# Substitutions in a nanobody against a bacterial UspA domain protein

A phenylalanine on a helix marks this site on a bacterial UspA domain-containing protein, with other hydrophobic side chains and a pair of acidic residues nearby.

Target sequence: MKILVGYDGTNAAKEALNLVKMHAKSFGATVDIVTSMEKGTENERERIEQAERGLEWAKSLFEDDNLECNTHLLIRGLAPGEDLVQFAEENQVDEIVVGVKRRSKVGKLLMGSTAQFIILQASCPVVSVK

Starting nanobody: QLQLVESGGGLVQAGGSMRLSCAASGSSSSYMAGWHRQAPGKQRELVAAIINRGTKYDDSVKGRFTISRDNTKNTVYLQMNSLKVEDTAVYYCARPDYSDGGYLYWGQGTQVTVSS

Predicted structure:
Amino acid sequence: MKILVGYDGTNAAKEALNLVKMHAKSFGATVDIVTSMEKGTENERERIEQAERGLEWAKSLFEDDNLECNTHLLIRGLAPGEDLVQFAEENQVDEIVVGVKRRSKVGKLLMGSTAQFIILQASCPVVSVK
Amino acid sequence: QLQLVESGGGLVQAGGSMRLSCAASGSSSSYMAGWHRQAPGKQRELVAAIINRGTKYDDSVKGRFTISRDNTKNTVYLQMNSLKVEDTAVYYCARPDYSDGGYLYWGQGTQVTVSS
Repeated sequence: MKILVGYDGTNAAKEALNLVKMHAKSFGATVDIVTSMEKGTENERERIEQAERGLEWAKSLFEDDNLECNTHLLIRGLAPGEDLVQFAEENQVDEIVVGVKRRSKVGKLLMGSTAQFIILQASCPVVSVK
Repeated sequence: QLQLVESGGGLVQAGGSMRLSCAASGSSSSYMAGWHRQAPGKQRELVAAIINRGTKYDDSVKGRFTISRDNTKNTVYLQMNSLKVEDTAVYYCARPDYSDGGYLYWGQGTQVTVSS
């Protein structure tokens, strides 16, 4: 049993990690924490280093409960939504969890193109967390 | 709100069989469900879990317990065979409510007592 969580360092992504921890404990799942970057050139070096530190921090949240957790920085030339869906298929992921921005006014949910793509294209359940 | 009602518990002799049911009412279909148990003085532990295409069992119950579901009744089952005294516990079902952000809901529990 495997849960994929998309992580971009936002507060919504951090809330997604909390939900994933609860599901992993309750259902005995392993966790893949995935950050997707379309490009990894020298101009992106600082972003790559930040992403790696962010993934190490996110992984640390799972160590206290002895949960199996792996981190992945994907630099495969794909848009992030496409990259996460492809990763989920390749690794037989059973659930995808993504953070979405909270409703800004009058109850509207703001959802980026990445989250919309994953919800529409994934072949497994997708949970959005705000 | 998702509501979970466990049933099927009671007293059974060692070596016997019992089937627990967890009926869900409210807003969601369930892709994931789990059975947990809590023996007196012990922490709640995962016994069995079911997802869309797979199951997982604690080693202490593997080969004796079977988790299943009936989506038409929105019900999850735990078939318990070859029961042992150490299986005595309160059994709880847990299910996420995907219409409520994946929040995890628990039933109130059903007592299983295995006598020697």

All structures and binding outcomes here come from computation, not from experiment. Numbering runs sequentially along each chain rather than following an antibody scheme.

At the start, the nanobody surrounds target Phe27 with Met32, Leu46, Ala49, Pro96 and Leu104. Every substitution is in the nanobody, and each mutant is compared with the parent, the best design so far.

## Lys56Gln

Would Lys56Gln give a better binder than the starting design?

Prediction: No, an equivalent one. In CDR2, Lys56 rests against target Gly28 and hydrogen-bonds to its backbone. Glutamine loses the packing but keeps the bond, which suggests that the positive charge is dispensable. Lysine stays.

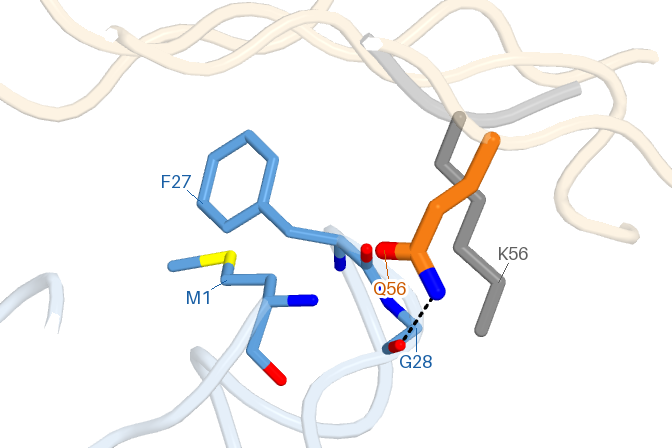
Lys56Gln near target Met1, Phe27 and Gly28, with the old side chain gray, the new one orange and target residues blue. The close-ups each come from a single predicted structure, whose polar contacts are dashed; the description keeps to bonds found in a majority of the models.

## Tyr103Ile

Is the Tyr103Ile mutant worse at binding than the parent?

Prediction: No, it is equivalent. This CDR3 tyrosine only grazes target Leu19 and Met22, and isoleucine grazes Leu19 alone, so little changes at the interface. Tyrosine is retained.

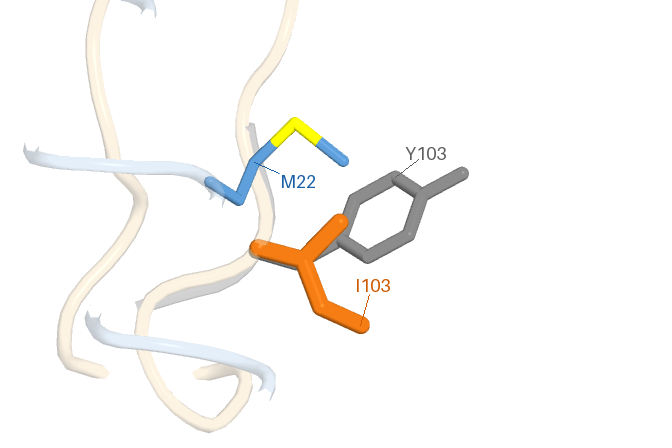
Tyr103Ile beside target Met22.

## Asn52Ile

Is there any binding benefit from Asn52Ile?

Prediction: None; it is a severe liability. Asn52 in CDR2 merely brushes target Pro125, yet the mutant cannot be placed reliably. So light a contact does not explain the loss, though a branched hydrocarbon may suit the loop poorly. Asparagine stays.

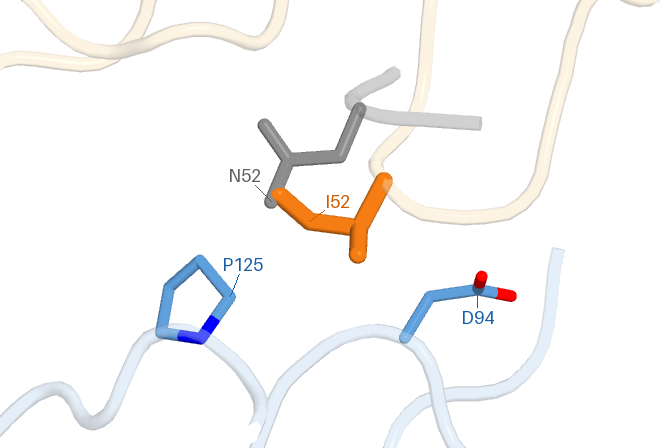
Asn52Ile near target Asp94 and Pro125.

## Gly102His

Is the Gly102His mutant a stronger binder than the parent, or a weaker one?

Prediction: A stronger binder. In CDR3, glycine's backbone hydrogen bond to target His23 gives way to histidine packing against target Leu19. In CDR2, Ile51 now reaches target Ile3, while Asn52 and the Gly54 backbone engage target Asp94. These gains seem to outweigh contacts lost by nanobody His36, Lys56 and Pro96. This mutant becomes the parent.

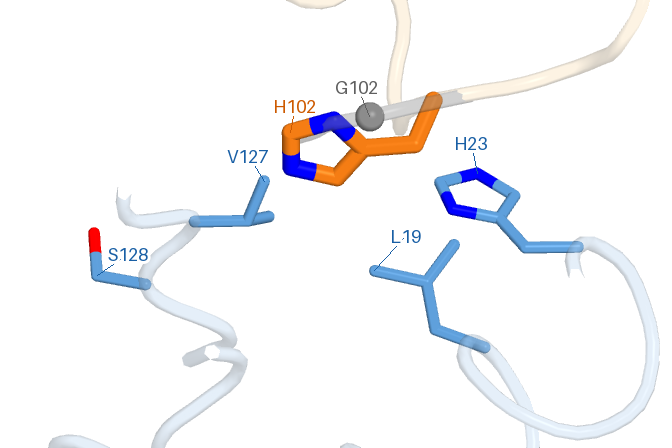
Gly102His among target Leu19, His23 and Val127.

## Tyr31Trp

Would Tyr31Trp improve on the parent's binding?

Prediction: No, it gives a worse binder. Tyr31 in CDR1 hydrogen-bonds to target Glu95 and lies against both Glu95 and Pro125. Tryptophan keeps the bond but loses the packing on the glutamate, so the larger ring probably fits less closely. Nanobody Lys56 regains its bond to target Gly28, but tyrosine stays.

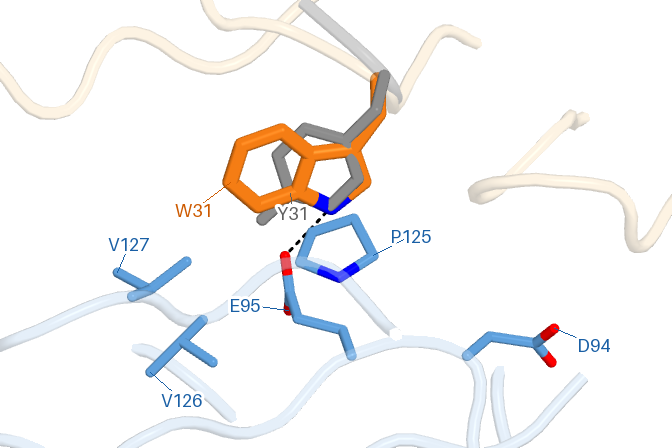
Tyr31Trp beside target Glu95 and Pro125.

## His102Phe

Does the His102Phe mutant bind worse than the parent?

Prediction: Yes, far worse. Histidine rests on target Leu19, whereas the phenylalanine mutant has no dependable bound arrangement. Aromaticity alone appears insufficient, and histidine's smaller size or polar nitrogens may matter. Histidine is kept.

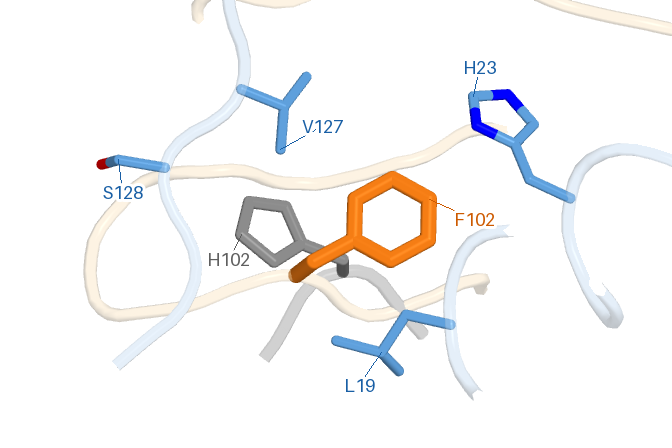
His102Phe near target Leu19, His23 and Val127.

## Ile51Val

Does Ile51Val bring any binding benefit?

Prediction: None; it is a liability. Ile51 in CDR2 touches target Met1, Ile3 and Asp94. Valine is one carbon smaller and may underfill this space, although the mutant's placement is too uncertain to tell. The parent stands.

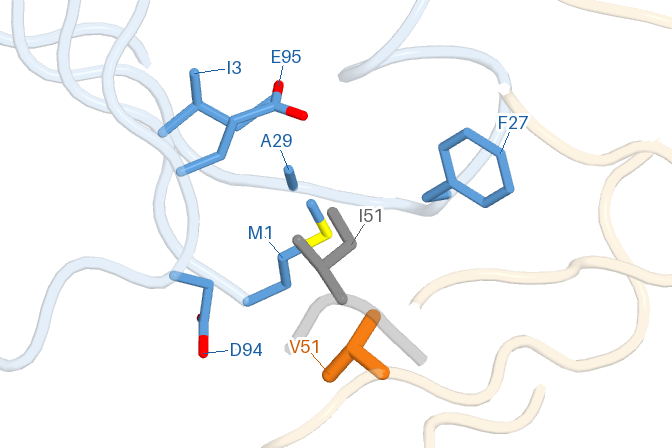
Ile51Val among target Met1, Ile3, Phe27 and Asp94.

## Ile51Leu

Which better describes the Ile51Leu mutant, stronger or weaker than the parent?

Prediction: A weaker binder. Leucine matches isoleucine in size but branches farther from the backbone, and it too yields no trustworthy complex. Together with valine, this suggests that the patch at target Met1 and Ile3 selects for shape as well as volume. Isoleucine stays.

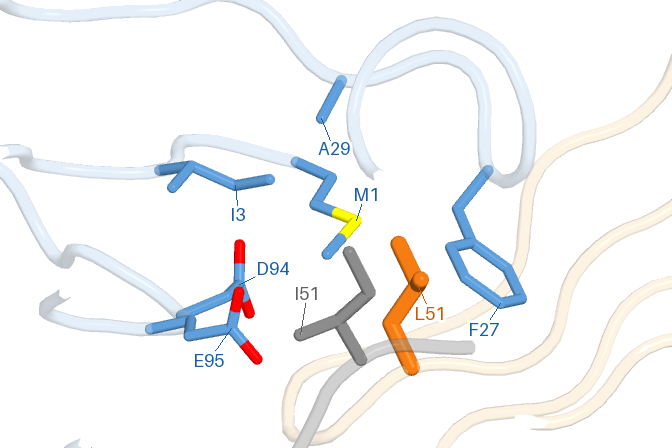
Ile51Leu among target Met1, Ile3, Phe27 and Asp94.

## Met32Phe

Would Met32Phe make a better binder?

Prediction: No, a far worse one. Met32 in CDR1 lies against target His23 and Phe27, and with phenylalanine the binding geometry is unresolved. A rigid ring may not fit where a flexible chain does. Methionine remains.

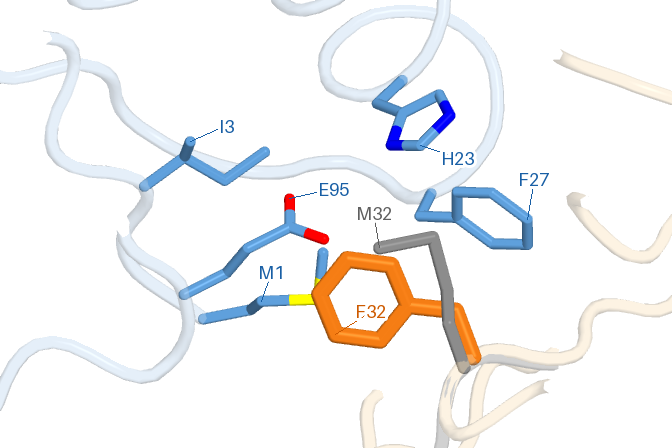
Met32Phe near target His23, Phe27 and Glu95.

## Tyr103Val

Is the Tyr103Val mutant a poorer binder than the parent?

Prediction: Yes, much poorer. Tyr103 has no persistent target contact in this parent, yet the mutant finds no convincing position. The contacts offer no explanation, particularly as the similar isoleucine is tolerated in the starting design. Valine is dropped.

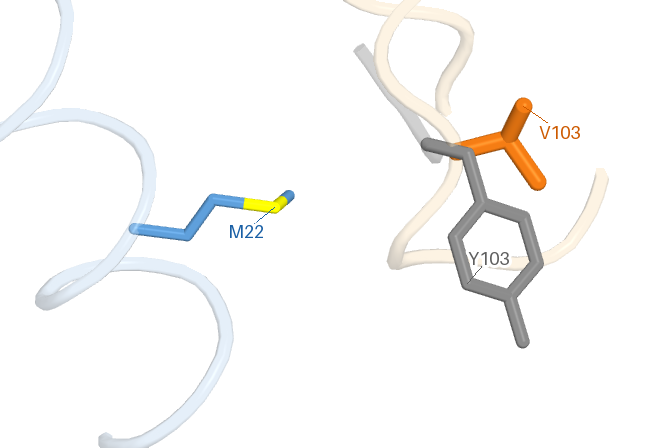
Tyr103Val, laid onto the parent's pose, near target Met22.

## Gly54Ser

Does binding gain anything from Gly54Ser?

Prediction: Yes, it benefits. Gly54 in CDR2 bonds to target Asp94 through its backbone. Serine also hydrogen-bonds to that aspartate and adds packing against target Met1, so a small polar side chain seems to suit both neighbours. Nanobody Lys56 recovers its bond to target Gly28, and Leu104 meets target Ser26. The substitution is carried forward.

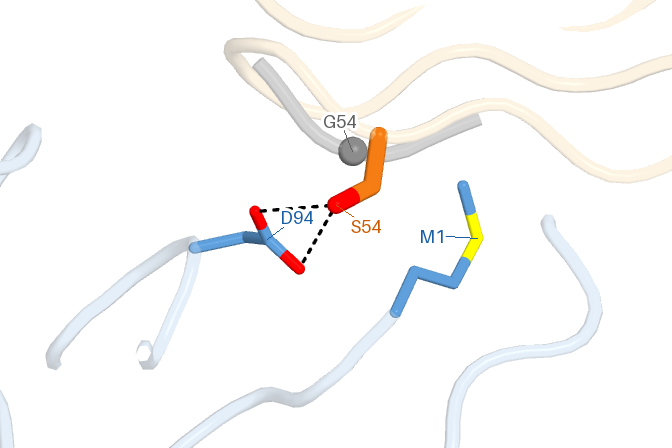
Gly54Ser beside target Met1 and Asp94.

## Ser54Arg

Does Ser54Arg strengthen binding or weaken it?

Prediction: It weakens it. Arginine keeps the contact with target Met1 and replaces serine's hydrogen bond to target Asp94 with a salt bridge. Nanobody Tyr103 gains bonds to target Glu15 and His23, but Asn52 loses its packing on the aspartate. The bridge may not repay the cost of confining and desolvating a long charged chain. Serine stays.

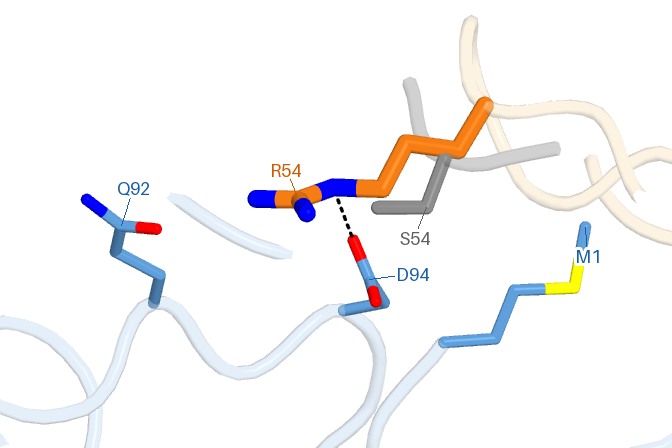
Ser54Arg near target Met1, Gln92 and Asp94.

## Tyr31Arg

Would Tyr31Arg give a better binder than the parent?

Prediction: No, a worse one. Arginine still touches target Pro125 but, despite its complementary charge, loses tyrosine's hydrogen bond and packing with target Glu95. As with tryptophan, the likely shortfall is a poorer fit against the glutamate. Tyrosine is kept.

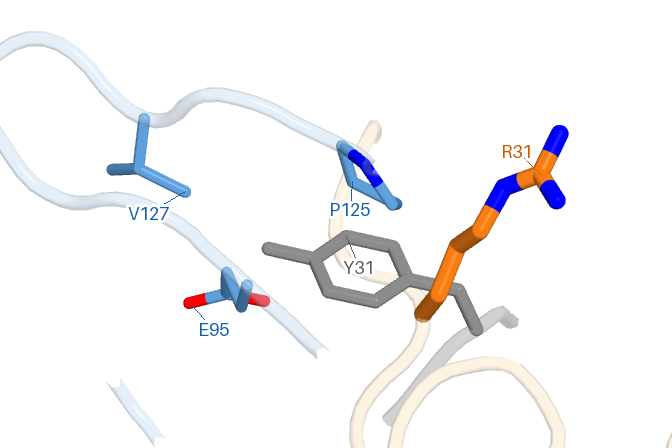
Tyr31Arg near target Glu95, Pro125 and Val127.

## Met32Leu

Is the Met32Leu mutant worse at binding than the parent?

Prediction: No, it is equivalent. Leucine preserves the packing on target His23 and Phe27, although nanobody Ile51 loses touch with target Phe27, and Leu104 with target Ser26. The position appears to accept a medium-sized hydrophobic chain more readily than a ring. The parent is unchanged.

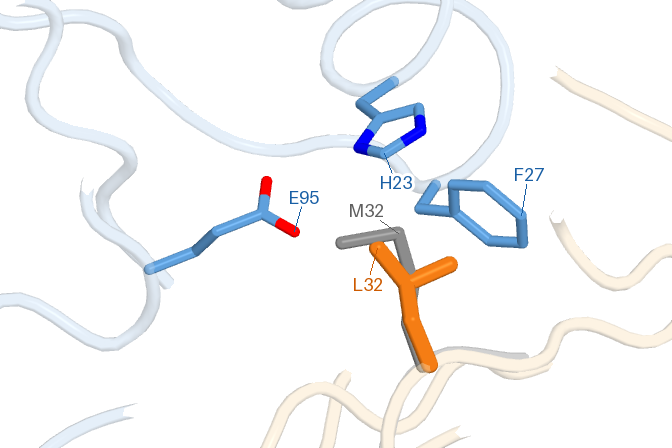
Met32Leu near target His23, Phe27 and Glu95.

## Ala33Gly

Is there a binding benefit from Ala33Gly?

Prediction: Yes, there is. Either residue at this CDR1 position only skims target Phe27. The new contacts arise in CDR3, where Tyr103 packs against and hydrogen-bonds to target Glu15, and its backbone bonds to target His23. Removing the methyl group may let the loops settle differently. Glycine joins the parent.

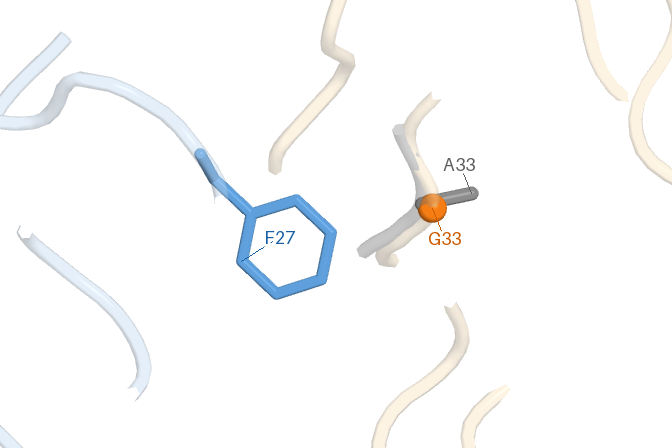
Ala33Gly beside target Phe27.

## Tyr103Lys

Is the Tyr103Lys mutant a stronger or a weaker binder than the parent?

Prediction: A stronger one. Tyrosine's contacts with target Glu15, Leu19, Met22 and His23 shrink to lysine's glancing touch on Met22. Nanobody Tyr98 also leaves target Leu19 and His23. Meanwhile, nanobody His102 gains packing on target Leu19 and Val127 and a backbone bond to His23. The benefit plausibly comes from CDR3 rearranging, since lysine itself contacts so little. It is carried forward.

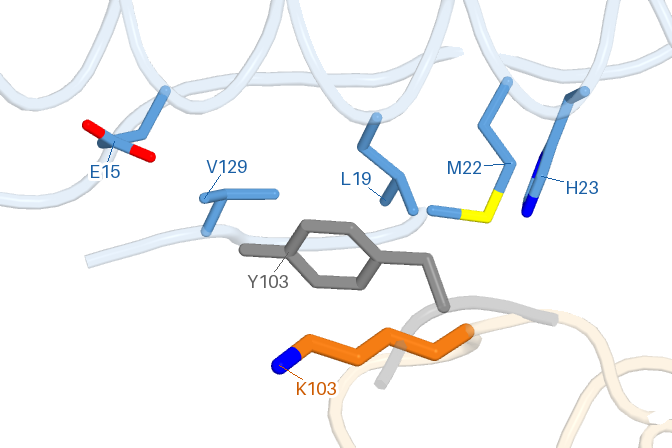
Tyr103Lys near target Glu15, Leu19, Met22 and His23.

## Ala33Gly, Gly54Ser, Gly102His and Tyr103Lys together

The best design in the series carries these four substitutions and is predicted to bind far better than the start, with a confidently modelled interface.

Final nanobody: QLQLVESGGGLVQAGGSMRLSCAASGSSSSYMGGWHRQAPGKQRELVAAIINRSTKYDDSVKGRFTISRDNTKNTVYLQMNSLKVEDTAVYYCARPDYSDGHKLYWGQGTQVTVSS

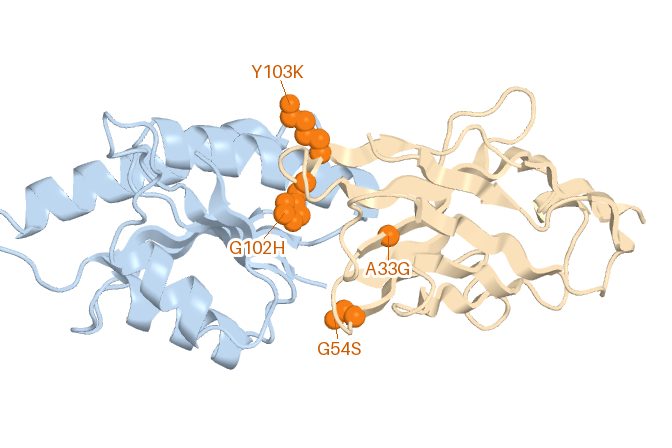
The whole final complex, with the target pale blue, the nanobody pale orange and side chains that differ from the start as orange spheres.

## What this target wants

The predictions favor hydrophobic cover for target Phe27, supplied by nanobody Met32, Leu46, Ala49, Ile51 and Leu104. Position 51 prefers isoleucine to valine or leucine, while position 32 takes methionine or leucine but not phenylalanine.

At the acidic pair, they favor neutral hydrogen-bond donors that also pack: Tyr31 for target Glu95 and Ser54 for target Asp94, with Asn52 alongside. Arginine at 31 or 54, tryptophan at 31 and isoleucine at 52 all lower predicted binding.

In CDR3, they favor histidine at 102, against target Leu19 and Val127, over glycine and especially phenylalanine. Lysine at 103, like glycine at 33 in CDR1, appears to help indirectly, whereas valine at 103 is best avoided.